Nanobody variants against Acyl-CoA-binding protein 2 from Saccharomyces

Target, Acyl-CoA-binding protein 2 (possibly one domain of it): MVSQLFEEKAKAVNELPTKPSTDELLELYGLYKQATVGDNDKEKPGIFNMKDRYKWEAWEDLKGKSQEDAEKEYIAYVDNLIAKYSS
Starting nanobody, numbered sequentially along the chain: EVQLVESGGGLVQPGGSLRLSCTTSTSLSRFGYMGWYRQAPGKQRELVASISRRRPPEYADSMKGRFTISRDNARNTVFLEMNNLTTEDTAVYYCNANRLTTDFTDYDYWGQGTQVTVSS

Predicted structure:
């Protein structure tokens, strides 16, 4: 179960004045799923479903990371994005 | 908004080659992946090749070794080099791109298609 701070950071990233890059968004996606669900339990989507596949891969890359560690890394990553894009 | 414009299609003889281009109205860095699909008359649209920022290109099995997808970030363009074409490659070829948002919603963008005809 994720903390109130995690939920506040998730909301804050959606309110950024500048849109993060796709690479930054995929990192956030993976960390978000790892923190909220844990290890990826979905089958890898086929090549004819590439939109789901690249998100699946971002989550799969974090397999083995604890939910607590993923939460801490998510919060830190969001803090870095806020610092980068808050102008 | 985002536009994808294909070019380079046409009529070619069996064994020939074509290079398709897909130019986007925005930076390629906004997309999680881009790809080429094709649709022959009476058939379902099928993936030909895809390219992303994070992984090597992927190809449908029947295209492997004959087709090469590549990107030119400076020109906002993705290419499909098609070699050793056969009549079975006749189709409309579509460029596709996918964009991820901060709430993790996906938006798919499609071009209008470019016709490739392989015939004697």
């Amino acid at each position: 179960m994720v903390s109130q701070l995690f939920e506040e950071k998730a909301k804050a990233v959606n309110e950024l004045p500048t849109k993060p890059s796709t690479d930054e968004l995929l990192e956030l996606y993976g960390l978000y799923k790892q923190a909220t669900v844990g290890d990826n339990d979905k089958e890898k989507p086929g090549i004819f479903n590439m939109k789901d596949r690249y998100k699946w891969e971002a989550w799969e890359d974090l397999k083995g990371k604890s939910q607590e560690d993923a939460e801490k890394e998510y919060i830190a990553y969001v803090d870095n994005l806020i610092a980068k894009y808050s102008s | 908004e985002v536009q994808l414009v294909e070019s380079g299609g046409g009529l070619v003889q069996p064994g020939g080659s074509l290079r398709l281009s897909c130019t986007t109205s925005t930076s390629l860095s906004r997309f999680g992946y881009m790809g080429w699909y094709r649709q022959a008359p009476g058939k379902q649209r099928e993936l030909v090749a895809s390219i992303s920022r994070r992984r090597p290109p992927e190809y449908a099995d029947s295209m492997k070794g004959r087709f090469t997808i590549s990107r030119d970030n400076a020109r906002n363009t993705v290419f499909l080099e098609m070699n050793n074409l056969t009549t079975e490659d006749t189709a409309v070829y579509y460029c596709n791109a996918n964009r991820l948002t901060t709430d993790f919603t996906d938006y798919d963008y499609w071009g209008q298609g470019t016709q490739v005809t392989v015939s004697s």

Both the structures and the shifts in binding described here were computed by a model that scores predicted interfaces; none of them was measured.

1. The first variant carried R54K in CDR2 with N98M and R99F in CDR3. The calculation put it level with the starting design, which therefore stayed as the working design, the best so far. Arg54 had lain against the target's Leu26 and formed a salt bridge with its Asp61; Lys54 kept only a slight contact with target Asp23. Asn98 had contacted target Lys51 and Tyr54, with a hydrogen bond to Tyr54, and Met98 kept the contacts but not the bond. Arg99 had sat near target Lys19, a like charge, whereas Phe99 only grazed Tyr54. Relief from that like charge may have offset the lost polar contacts.

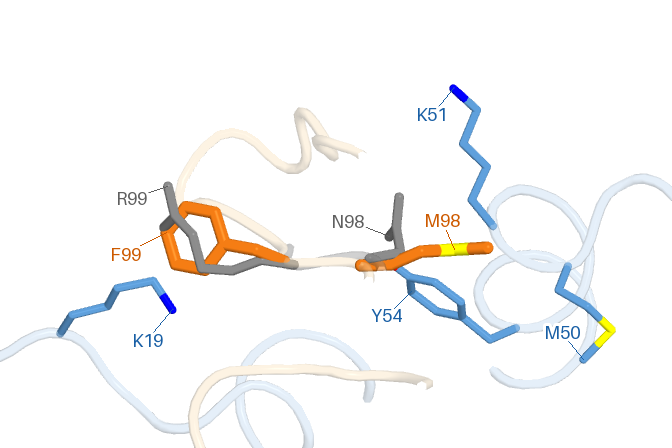
Close-up of N98M and R99F, with the old side chains in gray, the new ones in orange and target residues Lys19, Met50, Lys51 and Tyr54 in blue. Dashes in these pictures mark polar contacts in a single prediction; a bond that most other predictions lack is treated as absent in the text.

2. The next variant combined E58L in CDR2 with D106E in CDR3. It was predicted to improve binding and became the working design. Glu58 had paired with the target's Arg53; Leu58 gave up that salt bridge and rested on target Met50 instead. Glu106 kept the salt bridge of Asp106 to target Lys55 and its contact with Lys51, and stayed close to the like-charged Asp52, but lost the hydrogen bond to Tyr54. A plausible reason for the gain is that a greasy side chain suited the surface around Met50, though the two substitutions were not separated.

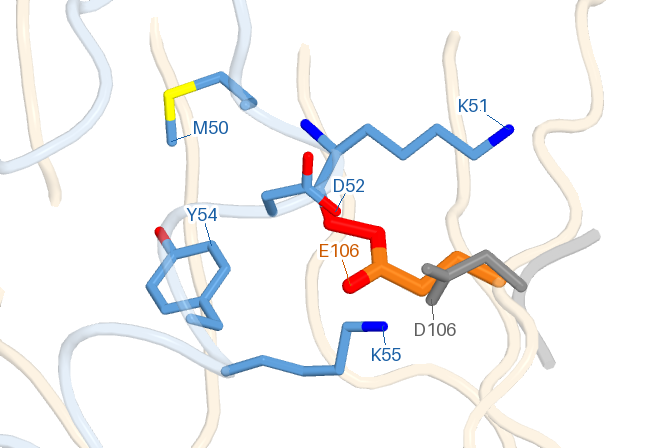
Close-up of D106E, with target residues Met50, Lys51, Asp52, Tyr54 and Lys55.

3. F31I in CDR1 was then joined to E106N in CDR3. This pair was expected to enhance affinity, and both substitutions were carried forward. Residue 31 made only slight contact with target Thr22 before and after. Asn106 stayed against target Lys51 but no longer had the salt bridge to Lys55, nor a negative charge beside Asp52. Since this corner of the target mixes both charges, a neutral polar side chain may have been a better compromise than an acid. The share due to Ile31 could not be read from the contacts.

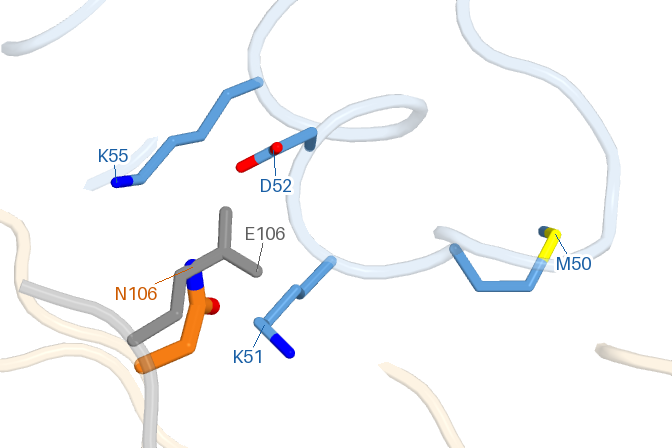
Close-up of E106N, with target residues Met50, Lys51, Asp52 and Lys55.

4. Three CDR3 substitutions came together here: N98S, R99W and D108E. The variant was disfavored by the calculation, and the working design stayed as it was. Ser98 made more of its position than Asn98 had, touching target Lys51 and Tyr54 and hydrogen bonding to Tyr54. Glu108 also gained contact with Lys51. Trp99, by contrast, left the neighborhood of target Lys19 for a glancing contact with Tyr54. Elsewhere, the binder's Arg53 lost its packing against target Asp23, and Ser50 its hydrogen bond to Tyr54. With contacts both gained and lost, the interface did not clearly explain the result.

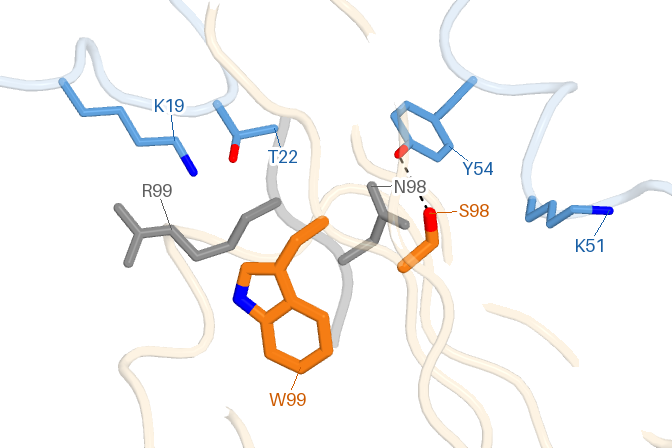
Close-up of N98S and R99W, with target residues Lys19, Thr22, Lys51 and Tyr54.

5. R30N and G32L in CDR1 were tried with R99E in CDR3. The variant was predicted to bind better and became the working design. Arg30 had reached the backbone of target Lys19 and hydrogen bonded to Thr22 and Tyr85; Asn30 kept a hydrogen bond from its own backbone to Thr22. Gly32 had made only slight contact, while Leu32 lay against target Thr22, Leu26 and Tyr54. Glu99 turned the unfavorable closeness of Arg99 to Lys19 into a salt bridge. Swapping like charge for opposite charge there probably helped, but Leu32 may have contributed as well.

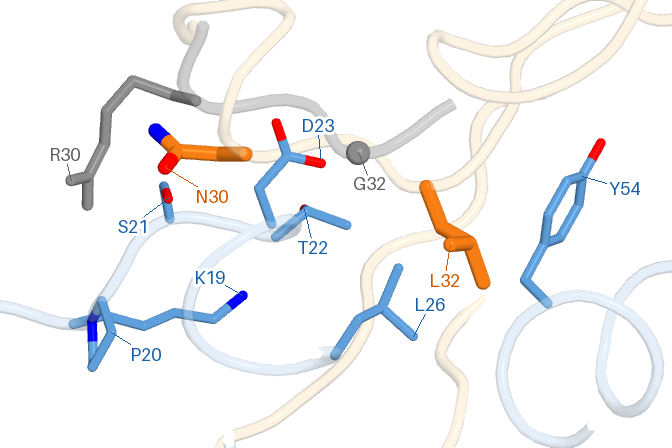
Close-up of R30N and G32L, with target residues Lys19, Pro20, Ser21, Thr22, Asp23, Leu26 and Tyr54.

6. S52A in CDR2 and T102I in CDR3 made up the next variant. Its predicted binding was essentially unchanged, so the working design was kept. Ala52 still touched target Tyr54 but had lost the hydrogen bond that Ser52 made to it. Ile102 gave up the hydrogen bond of Thr102 to target Asn14 and rested on Asn14 and Pro20. The added nonpolar contact may have made up for the missing hydrogen bonds.

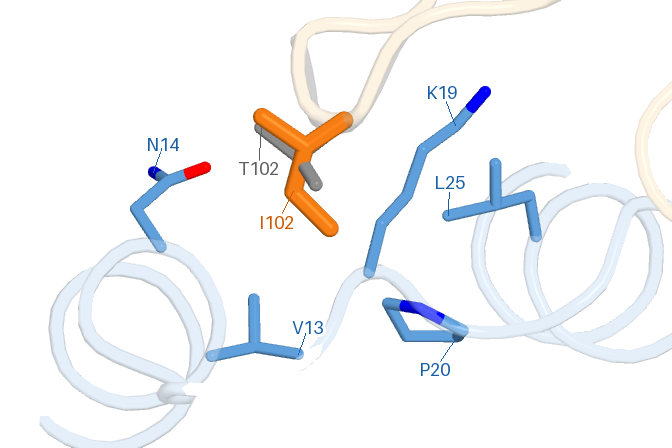
Close-up of T102I, with target residues Val13, Asn14, Lys19, Pro20 and Leu25.

7. The same two substitutions, S52A and T102I, were next combined with R53S in CDR2. Again the calculation saw no real difference from the working design, which remained in place. Ser53 replaced the salt bridge of Arg53 to target Asp23 with a hydrogen bond to the same residue. Ala52 behaved as before, and Ile102 now lay against target Pro20 and Leu25. Because R53S was the only difference from the previous variant, it appeared to be tolerated in that setting, perhaps because serine kept a polar link to Asp23.

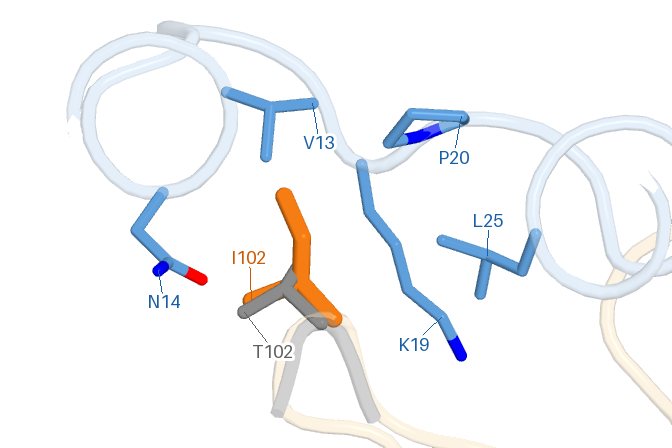
Close-up of T102I in the variant that also carried R53S, with target residues Val13, Asn14, Lys19, Pro20 and Leu25.

8. L58W in CDR2 was paired with E99Y in CDR3. This variant was expected to reduce affinity and was not carried forward. Leu58 had lain against target Ile47, Phe48 and Met50; the larger Trp58 kept the first two but lost Met50. Tyr99 still touched target Lys19 but could not replace the salt bridge of Glu99. That missing charge pair is a reasonable suspect, although the bulk at position 58 could equally have been at fault.

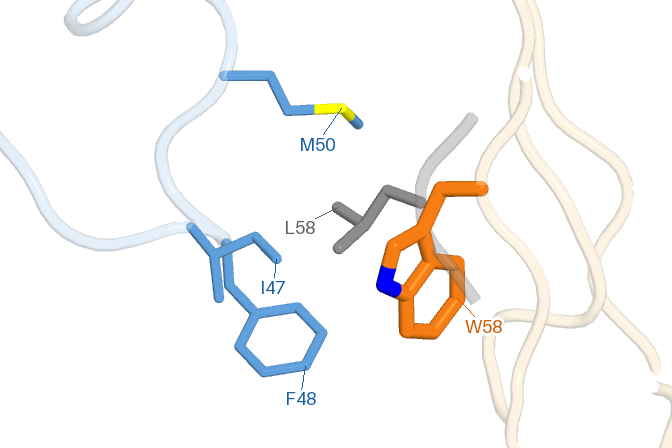
Close-up of L58W, with target residues Ile47, Phe48 and Met50.

9. I31S in CDR1 was tested with S52E in CDR2. The calculation disfavored the pair, leaving the working design unchanged. In the working design the backbone of Ile31 hydrogen bonded to target Thr22; Ser31 merely brushed that residue. Glu52 kept the hydrogen bond and packing of Ser52 on target Tyr54 and added contact with Met50, so its own contacts gave no sign of a problem. The weakened hold on Thr22 may have mattered, but the substitutions were not tested apart.

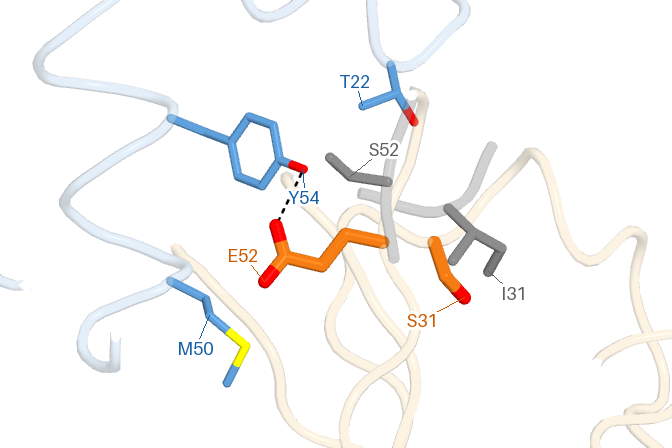
Close-up of S52E and I31S, with target residues Thr22, Met50 and Tyr54.

10. The next variant held L32A in CDR1 together with L100M and N106K in CDR3. It was predicted to impair binding severely, and the working design stood. Ala32 kept contact with target Tyr54 but lost Thr22 and Leu26. Met100 retained the contacts of Leu100 with Leu25 and Leu26 and the backbone hydrogen bond to Lys19, and also reached Tyr29, Tyr54 and Lys55. Lys106 exchanged the contact with Lys51 for a salt bridge to Asp52 and packing on Tyr54. The smaller side chain at position 32 probably cost useful nonpolar contact, but the gains elsewhere left so large a drop only partly explained.

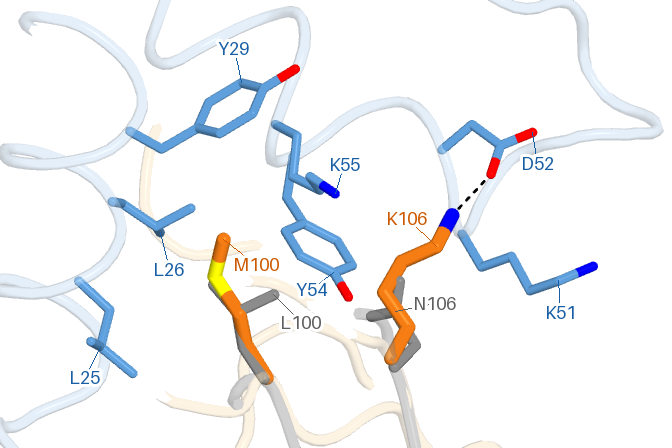
Close-up of L100M and N106K, with target residues Leu25, Leu26, Tyr29, Lys51, Asp52, Tyr54 and Lys55.

11. N30R in CDR1 came with T102S in CDR3. Binding was predicted to be weaker, and neither substitution was kept. Arg30 preserved the backbone hydrogen bond to target Thr22 but brought a positive charge back against Lys19. Ser102 lost the hydrogen bond of Thr102 to target Asn14, retaining only slight contacts there. Since T102I had also lost that bond without a predicted penalty, the like charge beside Lys19 seemed the likelier cause.

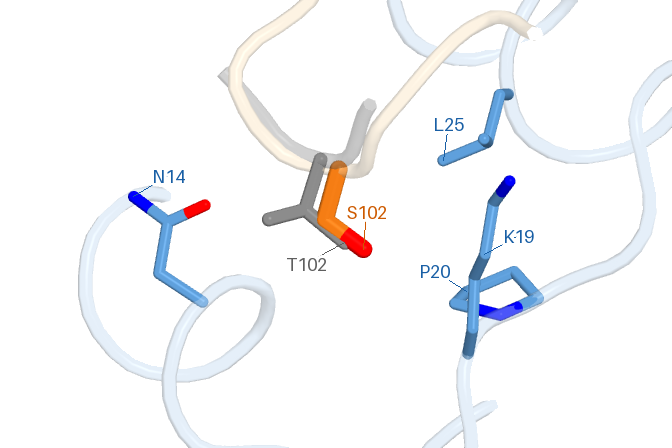
Close-up of T102S, with target residues Asn14, Lys19, Pro20 and Leu25.

12. Two neighboring CDR2 residues changed in this variant, L58N and Y59T. It was disfavored by the calculation, and the working design was retained. Asn58 kept only a faint contact with target Ile47, where Leu58 had covered Ile47, Phe48 and Met50. Thr59 lost the slight touch that Tyr59 had made on Phe48. A polar side chain was probably a poor match for this nonpolar patch.

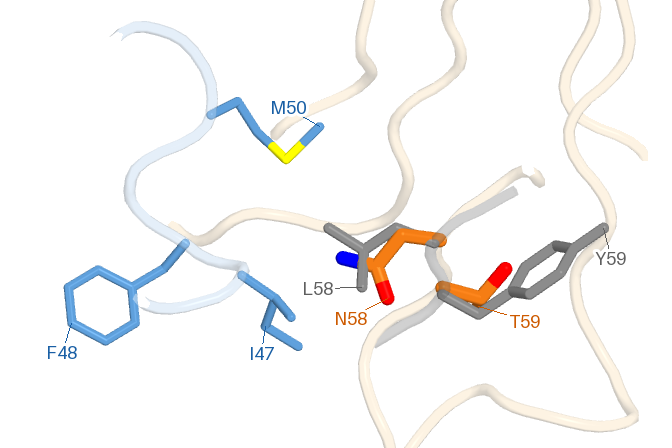
Close-up of L58N and Y59T, with target residues Ile47, Phe48 and Met50.

13. I31F in CDR1, which restored the starting residue, was combined with R53S in CDR2. The variant was expected to bind less well and was set aside. Phe31 lost the backbone hydrogen bond of Ile31 to target Thr22 and made only slight contact there. Ser53 again replaced a salt bridge to target Asp23 with a hydrogen bond. As R53S had been tolerated earlier, suspicion fell more on the larger Phe31, though this pairing did not prove it.

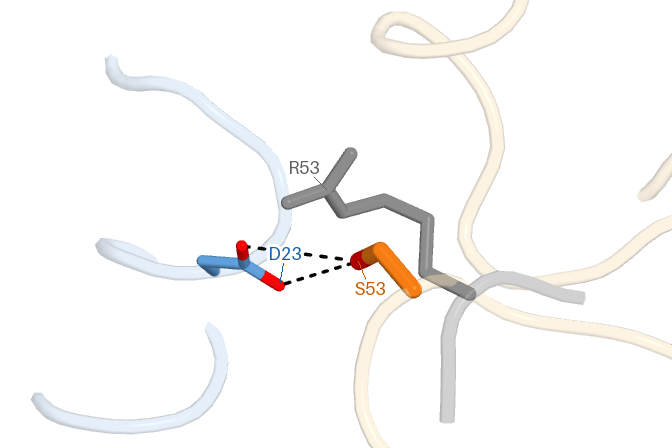
Close-up of R53S, with target residue Asp23.

14. N30L in CDR1 was tried alongside R55Y in CDR2. No meaningful change in binding was predicted, and the working design stayed in place. Leu30 kept the backbone hydrogen bond to target Thr22. Tyr55 still lay against target Tyr54 and Glu57, with a hydrogen bond to Glu57 in place of the salt bridge made by Arg55. It also removed a positive charge from near target Lys44 and Arg53, which may have balanced the loss of the salt bridge.

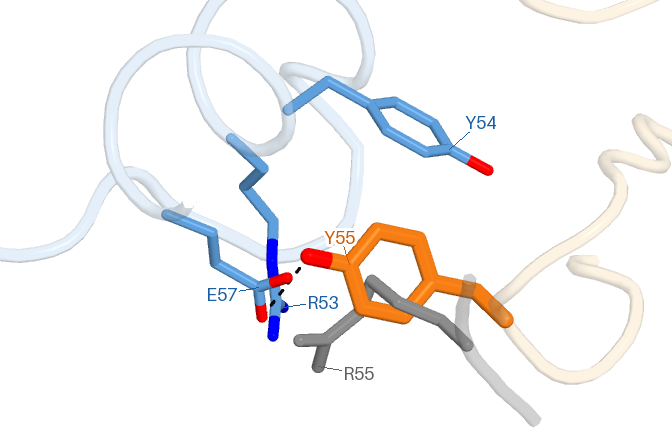
Close-up of R55Y, with target residues Arg53, Tyr54 and Glu57.

15. S50I and S52H, both in CDR2, formed the next variant. It was predicted to impair binding, so the working design was unchanged. Ile50 stayed on target Met50 and added contact with Tyr54. His52 still packed on Tyr54 but lost the hydrogen bond of Ser52. That loss alone was a weak explanation, because S52A had shared it without a predicted penalty. The extra bulk of the two side chains may have fitted poorly, but the contacts did not settle the matter.

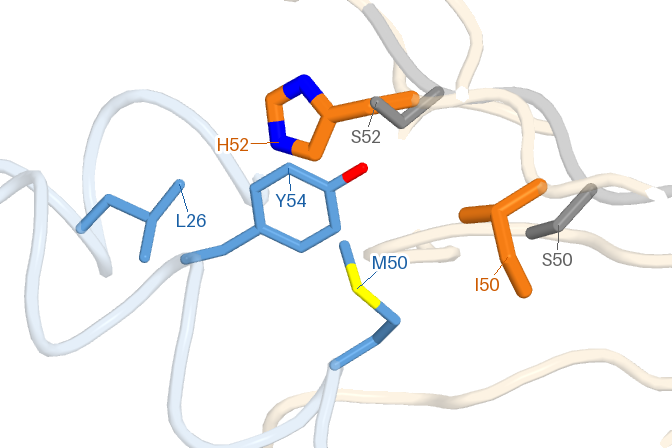
Close-up of S50I and S52H, with target residues Leu26, Met50 and Tyr54.

16. R55D in CDR2 was combined with N98Q and F104M in CDR3. The calculation disfavored this variant strongly, and it was not carried forward. Arg55 had paired with target Glu57 and packed on it and Tyr54; Asn98 had only grazed Lys51; Phe104 had lain against Leu28 and Tyr29, with a backbone hydrogen bond to Lys55. The model did not place the new side chains reliably, so their contacts could not be compared. An acid at position 55, facing Glu57, was a likely liability, but the loss of the aromatic ring at 104 may also have counted.

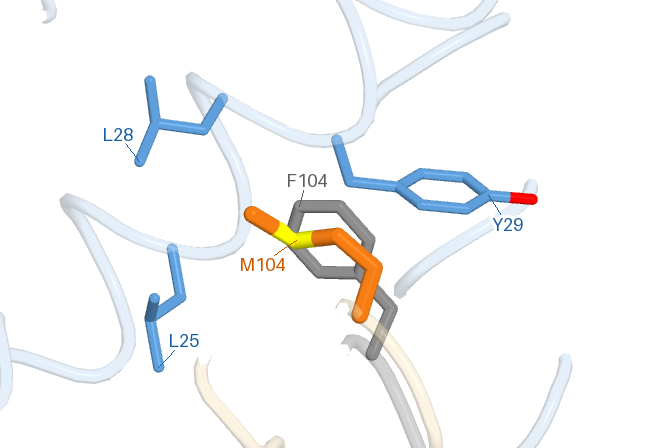
Close-up of F104M, with target residues Leu25, Leu28 and Tyr29.

The working design left after these variants was the best overall. It combined R30N, F31I, G32L, E58L, R99E and D106N, and was predicted to bind far better than the starting design, with moderate confidence in its modelled interface.

Final design: EVQLVESGGGLVQPGGSLRLSCTTSTSLSNILYMGWYRQAPGKQRELVASISRRRPPLYADSMKGRFTISRDNARNTVFLEMNNLTTEDTAVYYCNANELTTDFTNYDYWGQGTQVTVSS

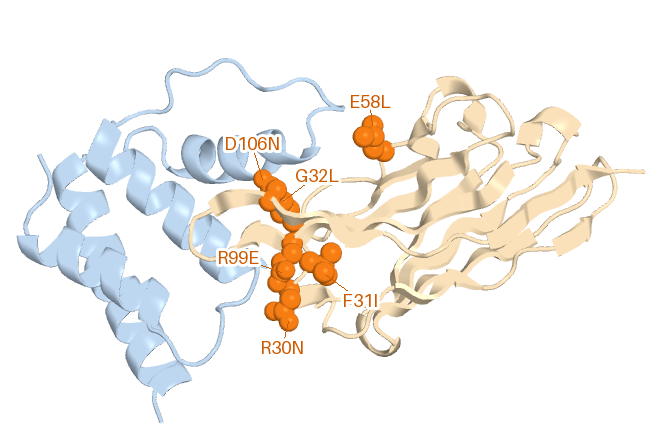
The whole final complex, with the target in pale blue, the binder in pale orange and the side chains that differ from the starting design as orange spheres.

What this target wants from a binder

The predictions favored an acid at position 99, where Glu99 paired with target Lys19; no aromatic residue tried there did as well as Glu99. Nearby, position 30 was better without a positive charge, and either Asn or Leu served. At position 58 they favored a mid-sized nonpolar side chain such as Leu over target Ile47, Phe48 and Met50; Glu, Asn and Trp all appeared in lower-ranked designs. Leu32, against Thr22, Leu26 and Tyr54, and Ile31, beside Thr22, also belonged to the best design, though their separate contributions were never isolated.

Position 106, near Lys51, Asp52 and Lys55, seemed to suit neutral, polar Asn better than an acid, and Lys appeared only in a much weaker variant. Position 55 accepted Arg or Tyr against Tyr54 and Glu57, while Asp is best avoided. Phe104, on Leu28 and Tyr29, is a sensible residue to keep, although its one replacement was tested in company. Positions 53 and 102 looked more forgiving: Ser53 and Ile102 were tolerated in some combinations. At position 52 Ala was tolerated, but larger Glu and His came only with weaker predictions. Overall, the predictions favor opposite charge near Lys19, nonpolar cover over the Met50 patch, and caution with bulk in CDR2.